# Fitting a nanobody to the strands and loops of a Veillonella DNA-binding protein

This site on a single-stranded DNA-binding protein from Veillonella mixes two kinds of chemistry. Its strands expose greasy and aromatic side chains beside backbone groups that need hydrogen-bond partners, while arginines and loop lysines add positive charge. A binder has to cover the nonpolar surface without stranding the polar groups.

Target sequence (possibly one domain of the protein): MISQNEVHLAGWLVNDAVVGYTKDNREVAIFTMVTYRDNDREKKEYHRVVSLRNASEIGILKSGEGVHVWGTLHTRTYTTKNGIEKTVTEIVAHNVTMEM

Starting nanobody: QVQLQESGGGLVQPGGSLRLSCAASGDLSIDATVGWYRQSPGKQRELVATIGSNGITNHVYSVKGRFTISRENAKNAWYLQMNSLKPEDTGVYYCHAFDINLGQSWGQGTQVTVSS

The two are predicted to dock like this:
């Protein structure tokens, strides 16, 4: 059996993209985008997107801009300063394009 | 929830030195990458230098060899030693903290002016 993990989303940024450097000194861009379940504007789904490719180009994207994202789902656990474990699911993008 | 405060800016002649300090209060992540950005009049904010939690540094080409970033983890503080200052180094310098889980924080900025 060969597992598959592929994500393809089209939606809009809900905040400006943020660019920073990981502890491994890799440039990264992050943003949250919204999609609408069943195209119902009351059924918002928020997706965290992380890109290690083209981060500076992605970093110019602003809240409200339409985007098309291809990537994979990654789930990871991190520990807060207070010792609380949190699980986050994010999309690691290998392609992000503007959608008109 | 992280607040950043810069200090050490000022007026200096070309060839002079300044040392900027940033102090963080609140929940700075142990994995945060910290650094300095600057904004010259009429230009976009640009990266100057970063230092990761593991001590790996990065300096933009125009300041390499003249500026040195350092970090004191016990104090949640980091510093930018600026030597051989030039007029083109003039601008507002902002300290910055980035964590992939918690987002980013900016300081308020400190003015650096290099003028004859």
């Amino acid at each position: 059996m060969i597992s598959q993990n592929e994500v393809h989303l089209a939606g809009w940024l809900v905040n400006d993209a943020v660019v920073g450097y990981t502890k491994d000194n890799r440039e990264v861009a992050i943003f949250t985008m919204v999609t609408y379940r069943d195209n119902d504007r009351e059924k918002k789904e928020y997706h965290r997107v992380v890109s290690l490719r083209n981060a500076s180009e992605i970093g110019i994207l602003k809240s409200g801009e339409g985007v098309h994202v291809w990537g994979t789902l990654h789930t990871r656990t991190y520990t807060t300063k207070n010792g609380i474990e949190k699980t986050v699911t994010e999309i690691v993008a290998h392609n992000v394009t503007m959608e008109m | 929830q992280v607040q950043l405060q810069e200090s050490g800016g000022g007026l200096v002649q070309p060839g002079g030195s300044l040392r900027l300090s940033c102090a963080a209060s609140g929940d700075l992540s142990i994995d945060a990458t910290v650094g300095w950005y600057r904004q010259s009049p009429g230009k976009q904010r640009e990266l100057v230098a970063t230092i990761g939690s593991n001590g790996i540094t990065n300096h933009v080409y125009s300041v390499k060899g003249r500026f040195t970033i350092s970090r004191e983890n016990a104090k949640n503080a980091w510093y930018l030693q600026m030597n051989s200052l030039k007029p083109e180094d003039t601008g507002v310098y902002y300290c910055h903290a980035f964590d992939i889980n918690l987002g980013q924080s900016w300081g308020q900025g400190t003015q650096v002016t290099v003028s004859s």

All structures and outcomes here are a model's predictions, and real binding may differ. Numbering runs sequentially along each chain, not by an antibody scheme. Target residues are marked as such, and all others belong to the nanobody. Each candidate is built from, and compared with, the incumbent, the best design so far.

## Candidate 1

Thr33 to Asp, Phe98 to Tyr and Asn101 to Asp make the modelled interaction much weaker. In the incumbent, CDR1's Thr33 hydrogen-bonds to the backbone of target Tyr21 and Thr22. In CDR3, Phe98 covers target Val18 through Tyr21, Val28 and Ile30, while Asn101 hydrogen-bonds to target Arg76 and rests against target Tyr78. The candidate has no reliable pose, so its new contacts are unknown.

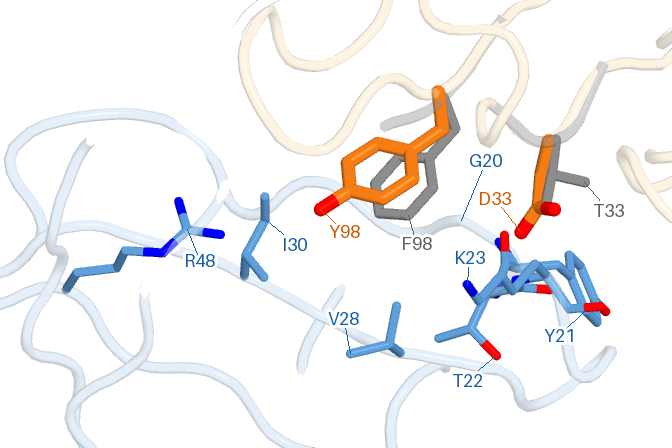
Phe98 to Tyr and Thr33 to Asp, overlaid on the incumbent's pose near target Gly20, Tyr21 and Thr22, with old side chains gray, new ones orange and target residues blue. Here and below, any dashes link polar atoms that lie close in one sampled model; the description keeps to bonds found in a majority of the models.

## Candidate 2

With Thr50 to Trp, Phe98 to Glu and Asn101 to Tyr, the modelled interaction weakens sharply, and placement becomes uncertain. CDR2's Thr50 had leaned on target Tyr21. Glutamate would bring charge to Phe98's largely nonpolar patch, a plausible cost, though any of the three could be responsible.

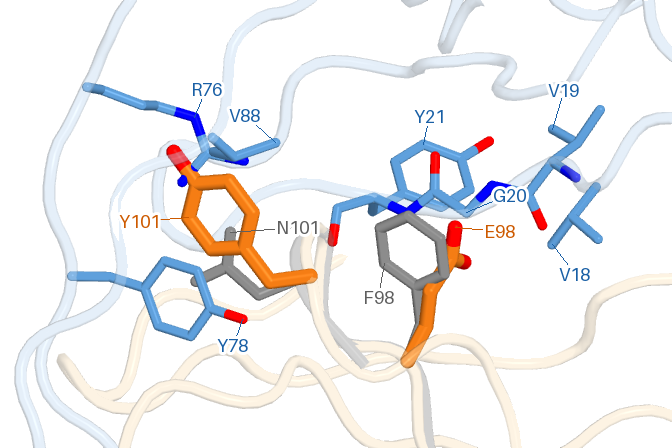
Asn101 to Tyr and Phe98 to Glu, overlaid on the incumbent's pose near target Val18, Tyr21, Arg76 and Tyr78.

## Candidate 3

Asp27 to Gln, Asn101 to Gln and Gln104 to Tyr give a far weaker modelled interaction, with no settled pose. CDR1's Asp27 had touched target Lys81, and CDR3's Gln104 target Val18. Glutamine keeps Asn101's amide but extends it, perhaps misaligning it with target Arg76.

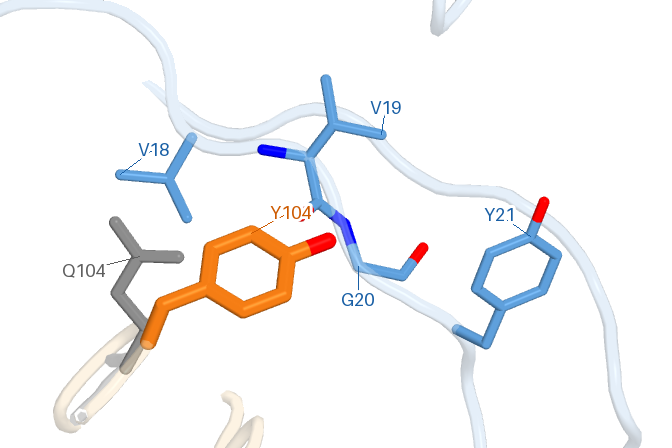
Gln104 to Tyr, overlaid on the incumbent's pose near target Val18 and Val19.

## Candidate 4

Ile56 to Phe and Phe98 to Leu greatly weaken the modelled interaction, leaving the arrangement unresolved. CDR2's Ile56 had lain against target Asn25. Leucine may cover the strands less fully than Phe98's flat ring, but the added bulk at 56 could also matter.

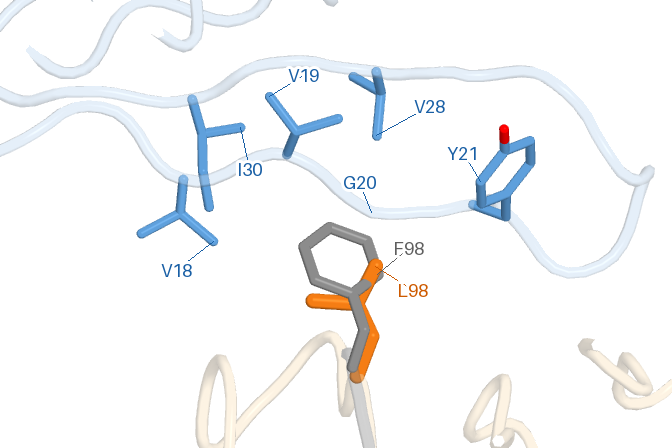
Phe98 to Leu, overlaid on the incumbent's pose near target Val18, Tyr21, Val28 and Ile30.

## Candidate 5

Thr50 to Arg, Gly52 to Thr and Asn54 to Thr, all in CDR2, strengthen the modelled interaction. Arg50 stays against target Tyr21 and adds a hydrogen bond to target Asn25. Where glycine made no consistent contact, Thr52 nestles against target Lys23 and Asn25 and hydrogen-bonds to that lysine's backbone, as Thr54 does in place of Asn54.

Asp31 also comes to rest on target Lys23, while Asp27 slips off target Lys81 and framework Leu47 leaves target Tyr21. Fuller engagement of this polar turn probably outweighs those losses. All three substitutions pass into the new incumbent.

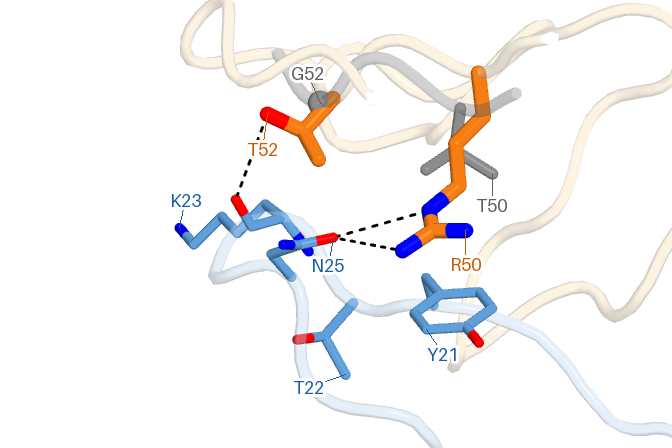
Thr50 to Arg and Gly52 to Thr beside target Tyr21, Lys23 and Asn25.

## Candidate 6

The modelled interaction becomes much weaker with Thr33 to Ala and Asn101 to Phe, and no dependable pose emerges. Neither new side chain can hydrogen-bond, so the links to the target's backbone and its Arg76 are both plausible casualties.

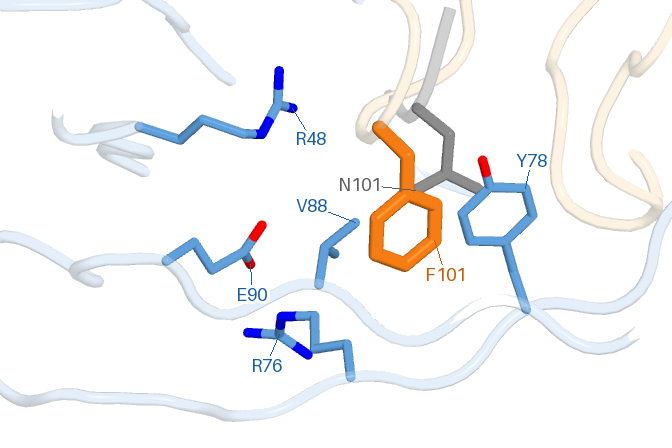
Asn101 to Phe near target Arg48, Arg76 and Tyr78.

## Candidate 7

Arg50 to Lys, Ser53 to Trp and Asn58 to Glu leave the modelled interaction far weaker and the pose undetermined. Arg50 and Asn58 had both hydrogen-bonded to target Asn25, and Ser53 had grazed target Lys23. Altered bonding or tryptophan's bulk could each disturb CDR2.

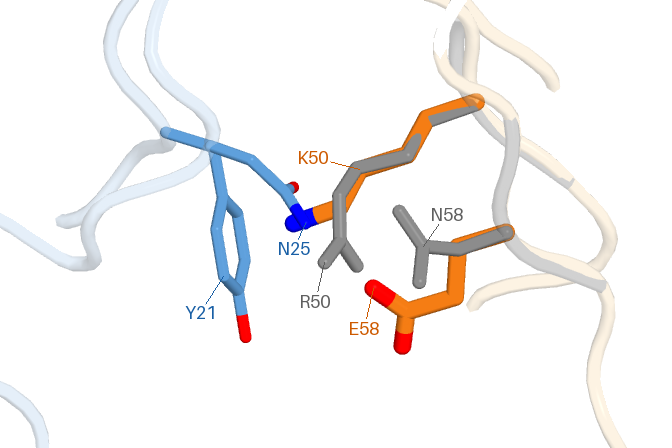
Arg50 to Lys and Asn58 to Glu, overlaid on the incumbent's pose near target Tyr21 and Asn25.

## Candidate 8

Asn101 to Asp, on its own, weakens the modelled interaction drastically, and the model cannot place the nanobody with confidence. A carboxylate might seem ideal beside target Arg76, so the old contacts do not readily explain this. The neutral amide may supply a needed hydrogen-bond donor, or be easier to shield from water against target Tyr78.

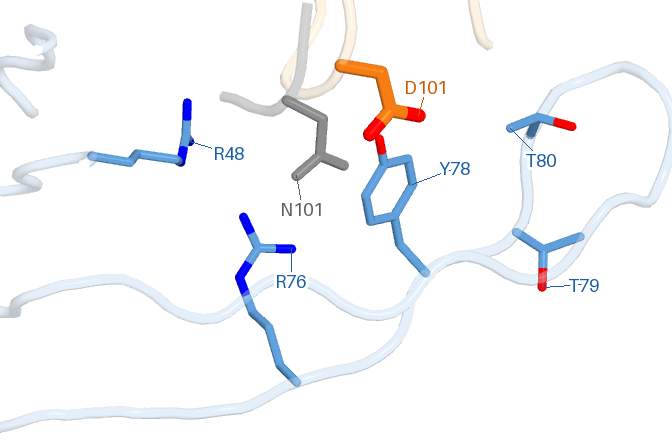
Asn101 to Asp, overlaid on the incumbent's pose near target Arg48, Arg76 and Tyr78.

## Candidate 9

Thr52 to Gly, Asn101 to Gln and Gly103 to Tyr produce a much weaker modelled interaction with no trustworthy pose. Gly103 had only brushed target Ile30, and a ring might crowd that spot. The starting design held its pose with Gly52, which casts more suspicion on the CDR3 substitutions.

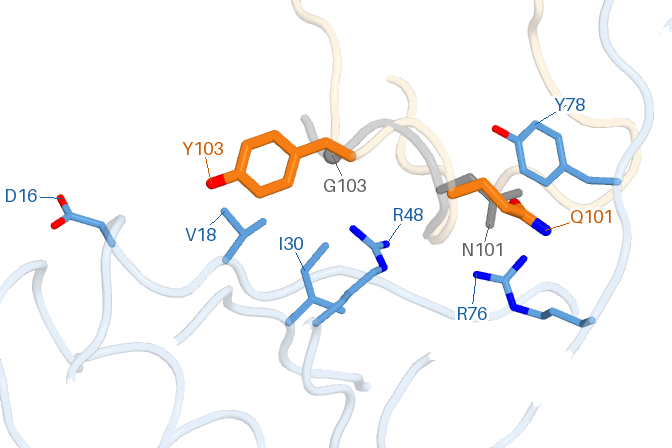
Gly103 to Tyr and Asn101 to Gln near target Val18, Ile30, Arg76 and Tyr78.

## Candidate 10

After Arg50 to Met and Thr52 to Asp, the modelled interaction is far weaker and its geometry unclear. Methionine cannot reproduce arginine's hydrogen bond to target Asn25, and aspartate would put charge where threonine's hydroxyl had met the backbone of target Lys23.

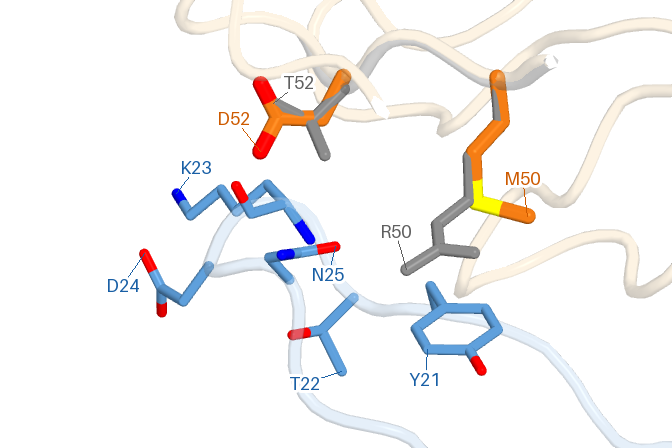
Thr52 to Asp and Arg50 to Met, overlaid on the incumbent's pose near target Tyr21, Lys23 and Asn25.

## Candidate 11

Asp31 to Tyr in CDR1 sharply weakens the modelled interaction, and no firm pose remains. Asp31 had formed a salt bridge with target Lys23. Losing that charge pair, accommodating a large ring, or both probably account for the result.

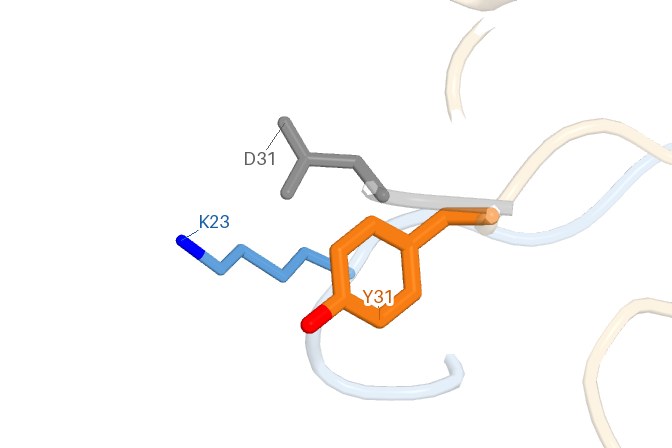
Asp31 to Tyr beside target Lys23.

## Candidate 12

Thr52 to Lys makes the modelled interaction much weaker, with placement again in doubt. Threonine had fitted against target Lys23 and Asn25. Since glycine also permits a pose here, lysine's length and its charge beside another lysine are likelier problems than the missing hydroxyl alone.

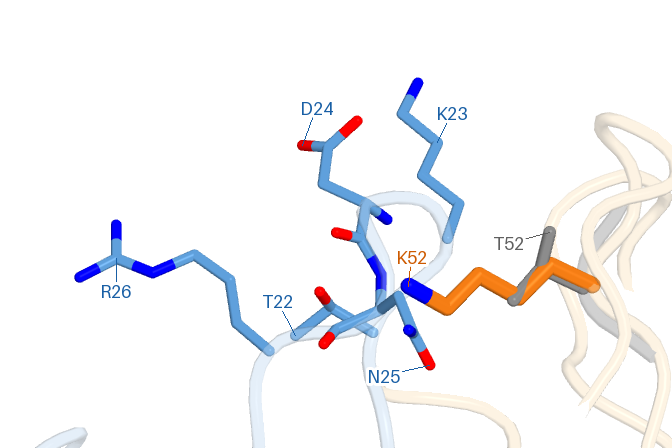
Thr52 to Lys, overlaid on the incumbent's pose near target Lys23, Asp24 and Asn25.

## Candidate 13

Leu28 to Ile, Arg50 to Ile and Phe98 to Tyr weaken the modelled interaction severely, yielding no reliable complex. Leu28 had only skimmed target Lys81. Isoleucine at 50 cannot hydrogen-bond to target Asn25, and tyrosine at 98 may bury an unpaired hydroxyl, but their effects cannot be separated.

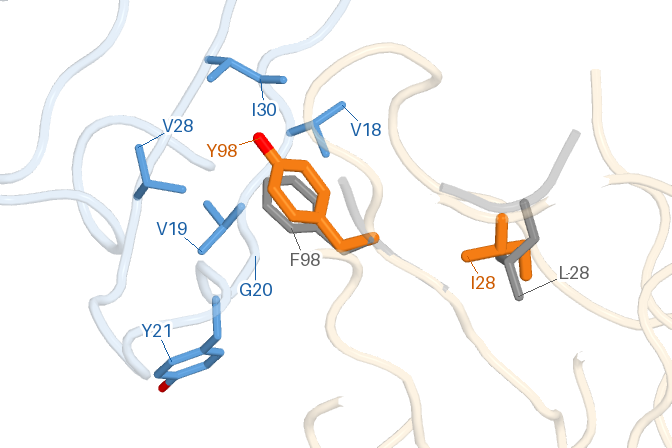
Phe98 to Tyr and Leu28 to Ile, overlaid on the incumbent's pose, with target Val18, Tyr21, Val28 and Ile30 drawn.

## Candidate 14

With Asp27 to Leu and Ile56 to Asn, the modelled interaction gets stronger. Asp27 had merely grazed target Asn82, whereas leucine settles against target Lys81, presumably along its hydrocarbon stem. Asn56 keeps isoleucine's contact with target Asn25 and adds a hydrogen bond, as paired amides can. Either could drive the gain, and both join the incumbent.

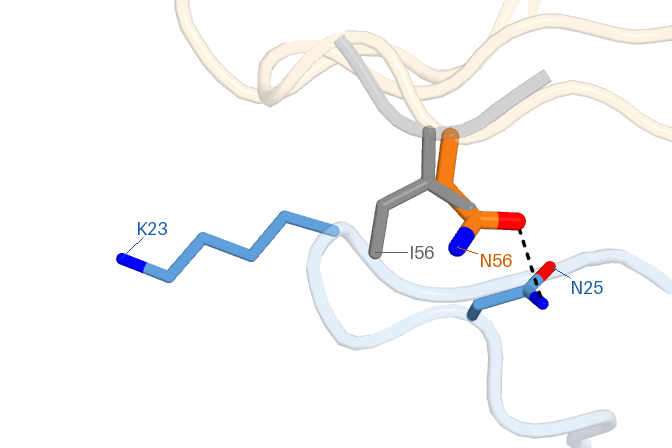
Ile56 to Asn beside target Lys23 and Asn25.

## Candidate 15

Ile30 to Asp in CDR1 strengthens the modelled interaction. Isoleucine had no lasting target contact, but aspartate forms a salt bridge with target Lys81. That pairing apparently outweighs the loss of Thr54's hydrogen bond to the backbone of target Lys23. This candidate becomes the incumbent.

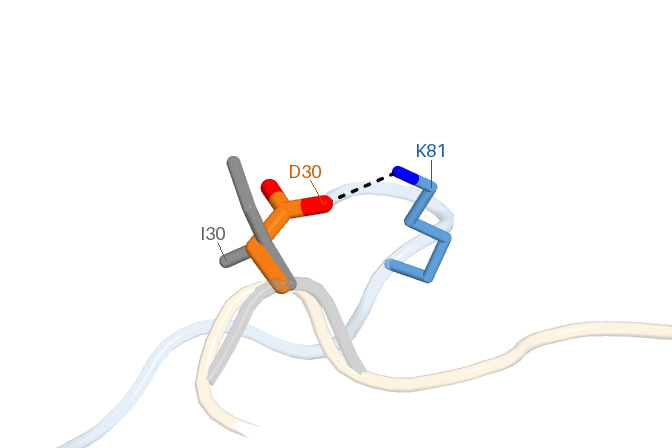
Ile30 to Asp beside target Lys81.

## Candidate 16

Thr33 to Arg leaves a far weaker modelled interaction and no well-defined pose. Threonine had sat against target Tyr21 while hydrogen-bonding to the backbone there and at target Thr22. Arginine is probably too long for such a close fit.

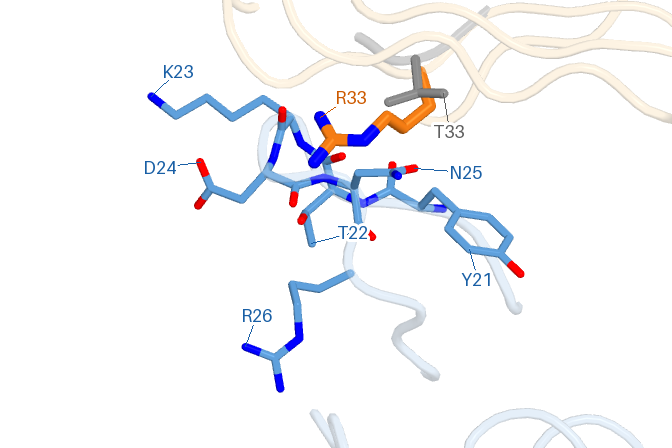
Thr33 to Arg, overlaid on the incumbent's pose near target Tyr21, Thr22 and Lys23.

## Candidate 17

Restoring the starting residue with Arg50 to Thr makes the modelled interaction weaker. Both side chains touch target Tyr21, and Asn58 now contacts that ring and hydrogen-bonds to target Asn25. However, Asp30's salt bridge, Asn56's hydrogen bond and Phe98's contact with target Val19 disappear. Arginine may help seat the whole nanobody, and it stays.

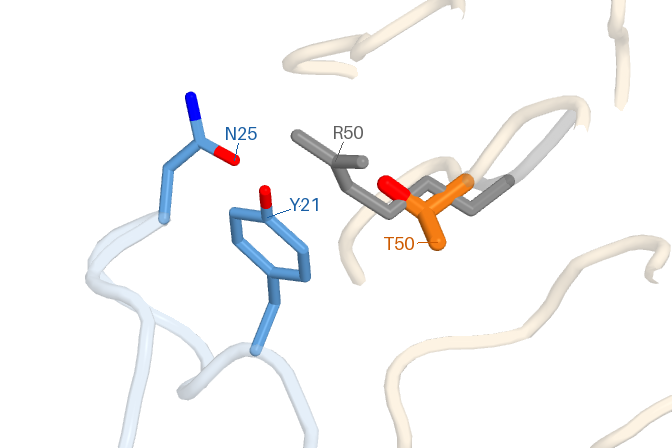
Arg50 to Thr beside target Tyr21 and Asn25.

## Candidate 18

Asp30 to Ser, Thr33 to Arg and Asn101 to Ser greatly weaken the modelled interaction, with no credible pose. Serine cannot form a salt bridge with target Lys81 and may fall short of target Arg76, but Arg33 alone already causes a comparable loss.

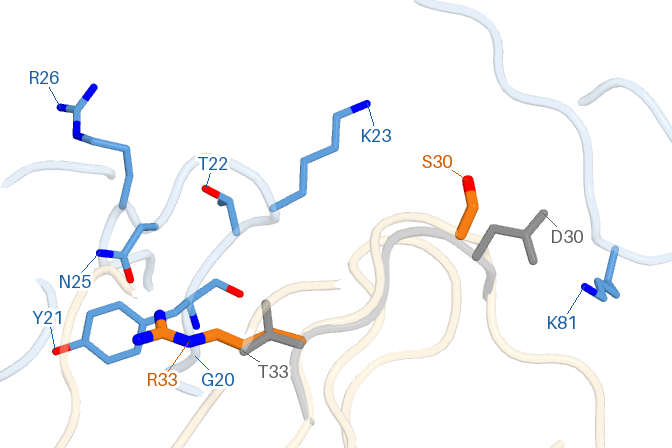
Thr33 to Arg and Asp30 to Ser, overlaid on the incumbent's pose near target Tyr21, Thr22 and Lys81.

## The best design

Candidate 15 is the best overall, carrying Leu27, Asp30, Arg50, Thr52, Thr54 and Asn56. Its modelled interaction is far stronger than the starting design's, and its interface is predicted with confidence.

Final nanobody: QVQLQESGGGLVQPGGSLRLSCAASGLLSDDATVGWYRQSPGKQRELVARITSTGNTNHVYSVKGRFTISRENAKNAWYLQMNSLKPEDTGVYYCHAFDINLGQSWGQGTQVTVSS

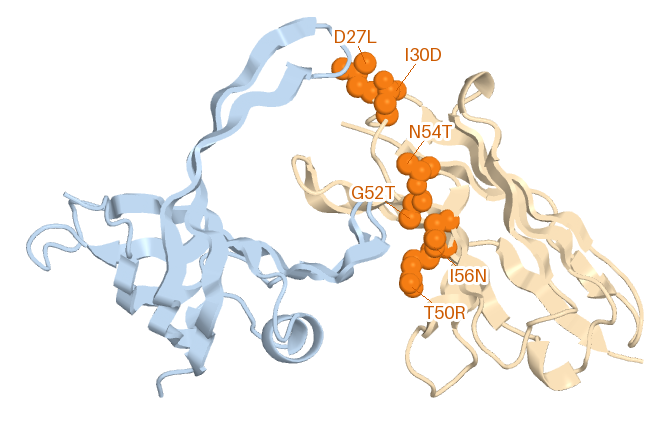
The final complex, with the target pale blue, the nanobody pale orange and side chains that differ from the start as orange spheres.

## What this target wants

On the strands, the predictions favor Phe98 across the nonpolar patch, small polar Thr33 against the backbone of target Tyr21 and Thr22, and neutral Asn101 beside target Arg76 and Tyr78. Ile100's backbone hydrogen bond to target Arg48 and Gln104's contact with target Val18 complete this surface. Phe98 is never replaced alone, so its case rests on its broad contact and on combined substitutions.

Around that core, they favor Asp30 and Asp31 paired with target Lys81 and Lys23, and Arg50 against target Tyr21. Compact polar Thr52 and Asn56 by target Asn25, and nonpolar Leu27 on target Lys81, also fit, though each arrives with other changes.

The predictions argue against long, positive side chains at 33 or 52, tyrosine at 31 and aspartate at 101. Charge pairing is favored at the target's loop lysines, but a nearby positive residue does not by itself justify an acid.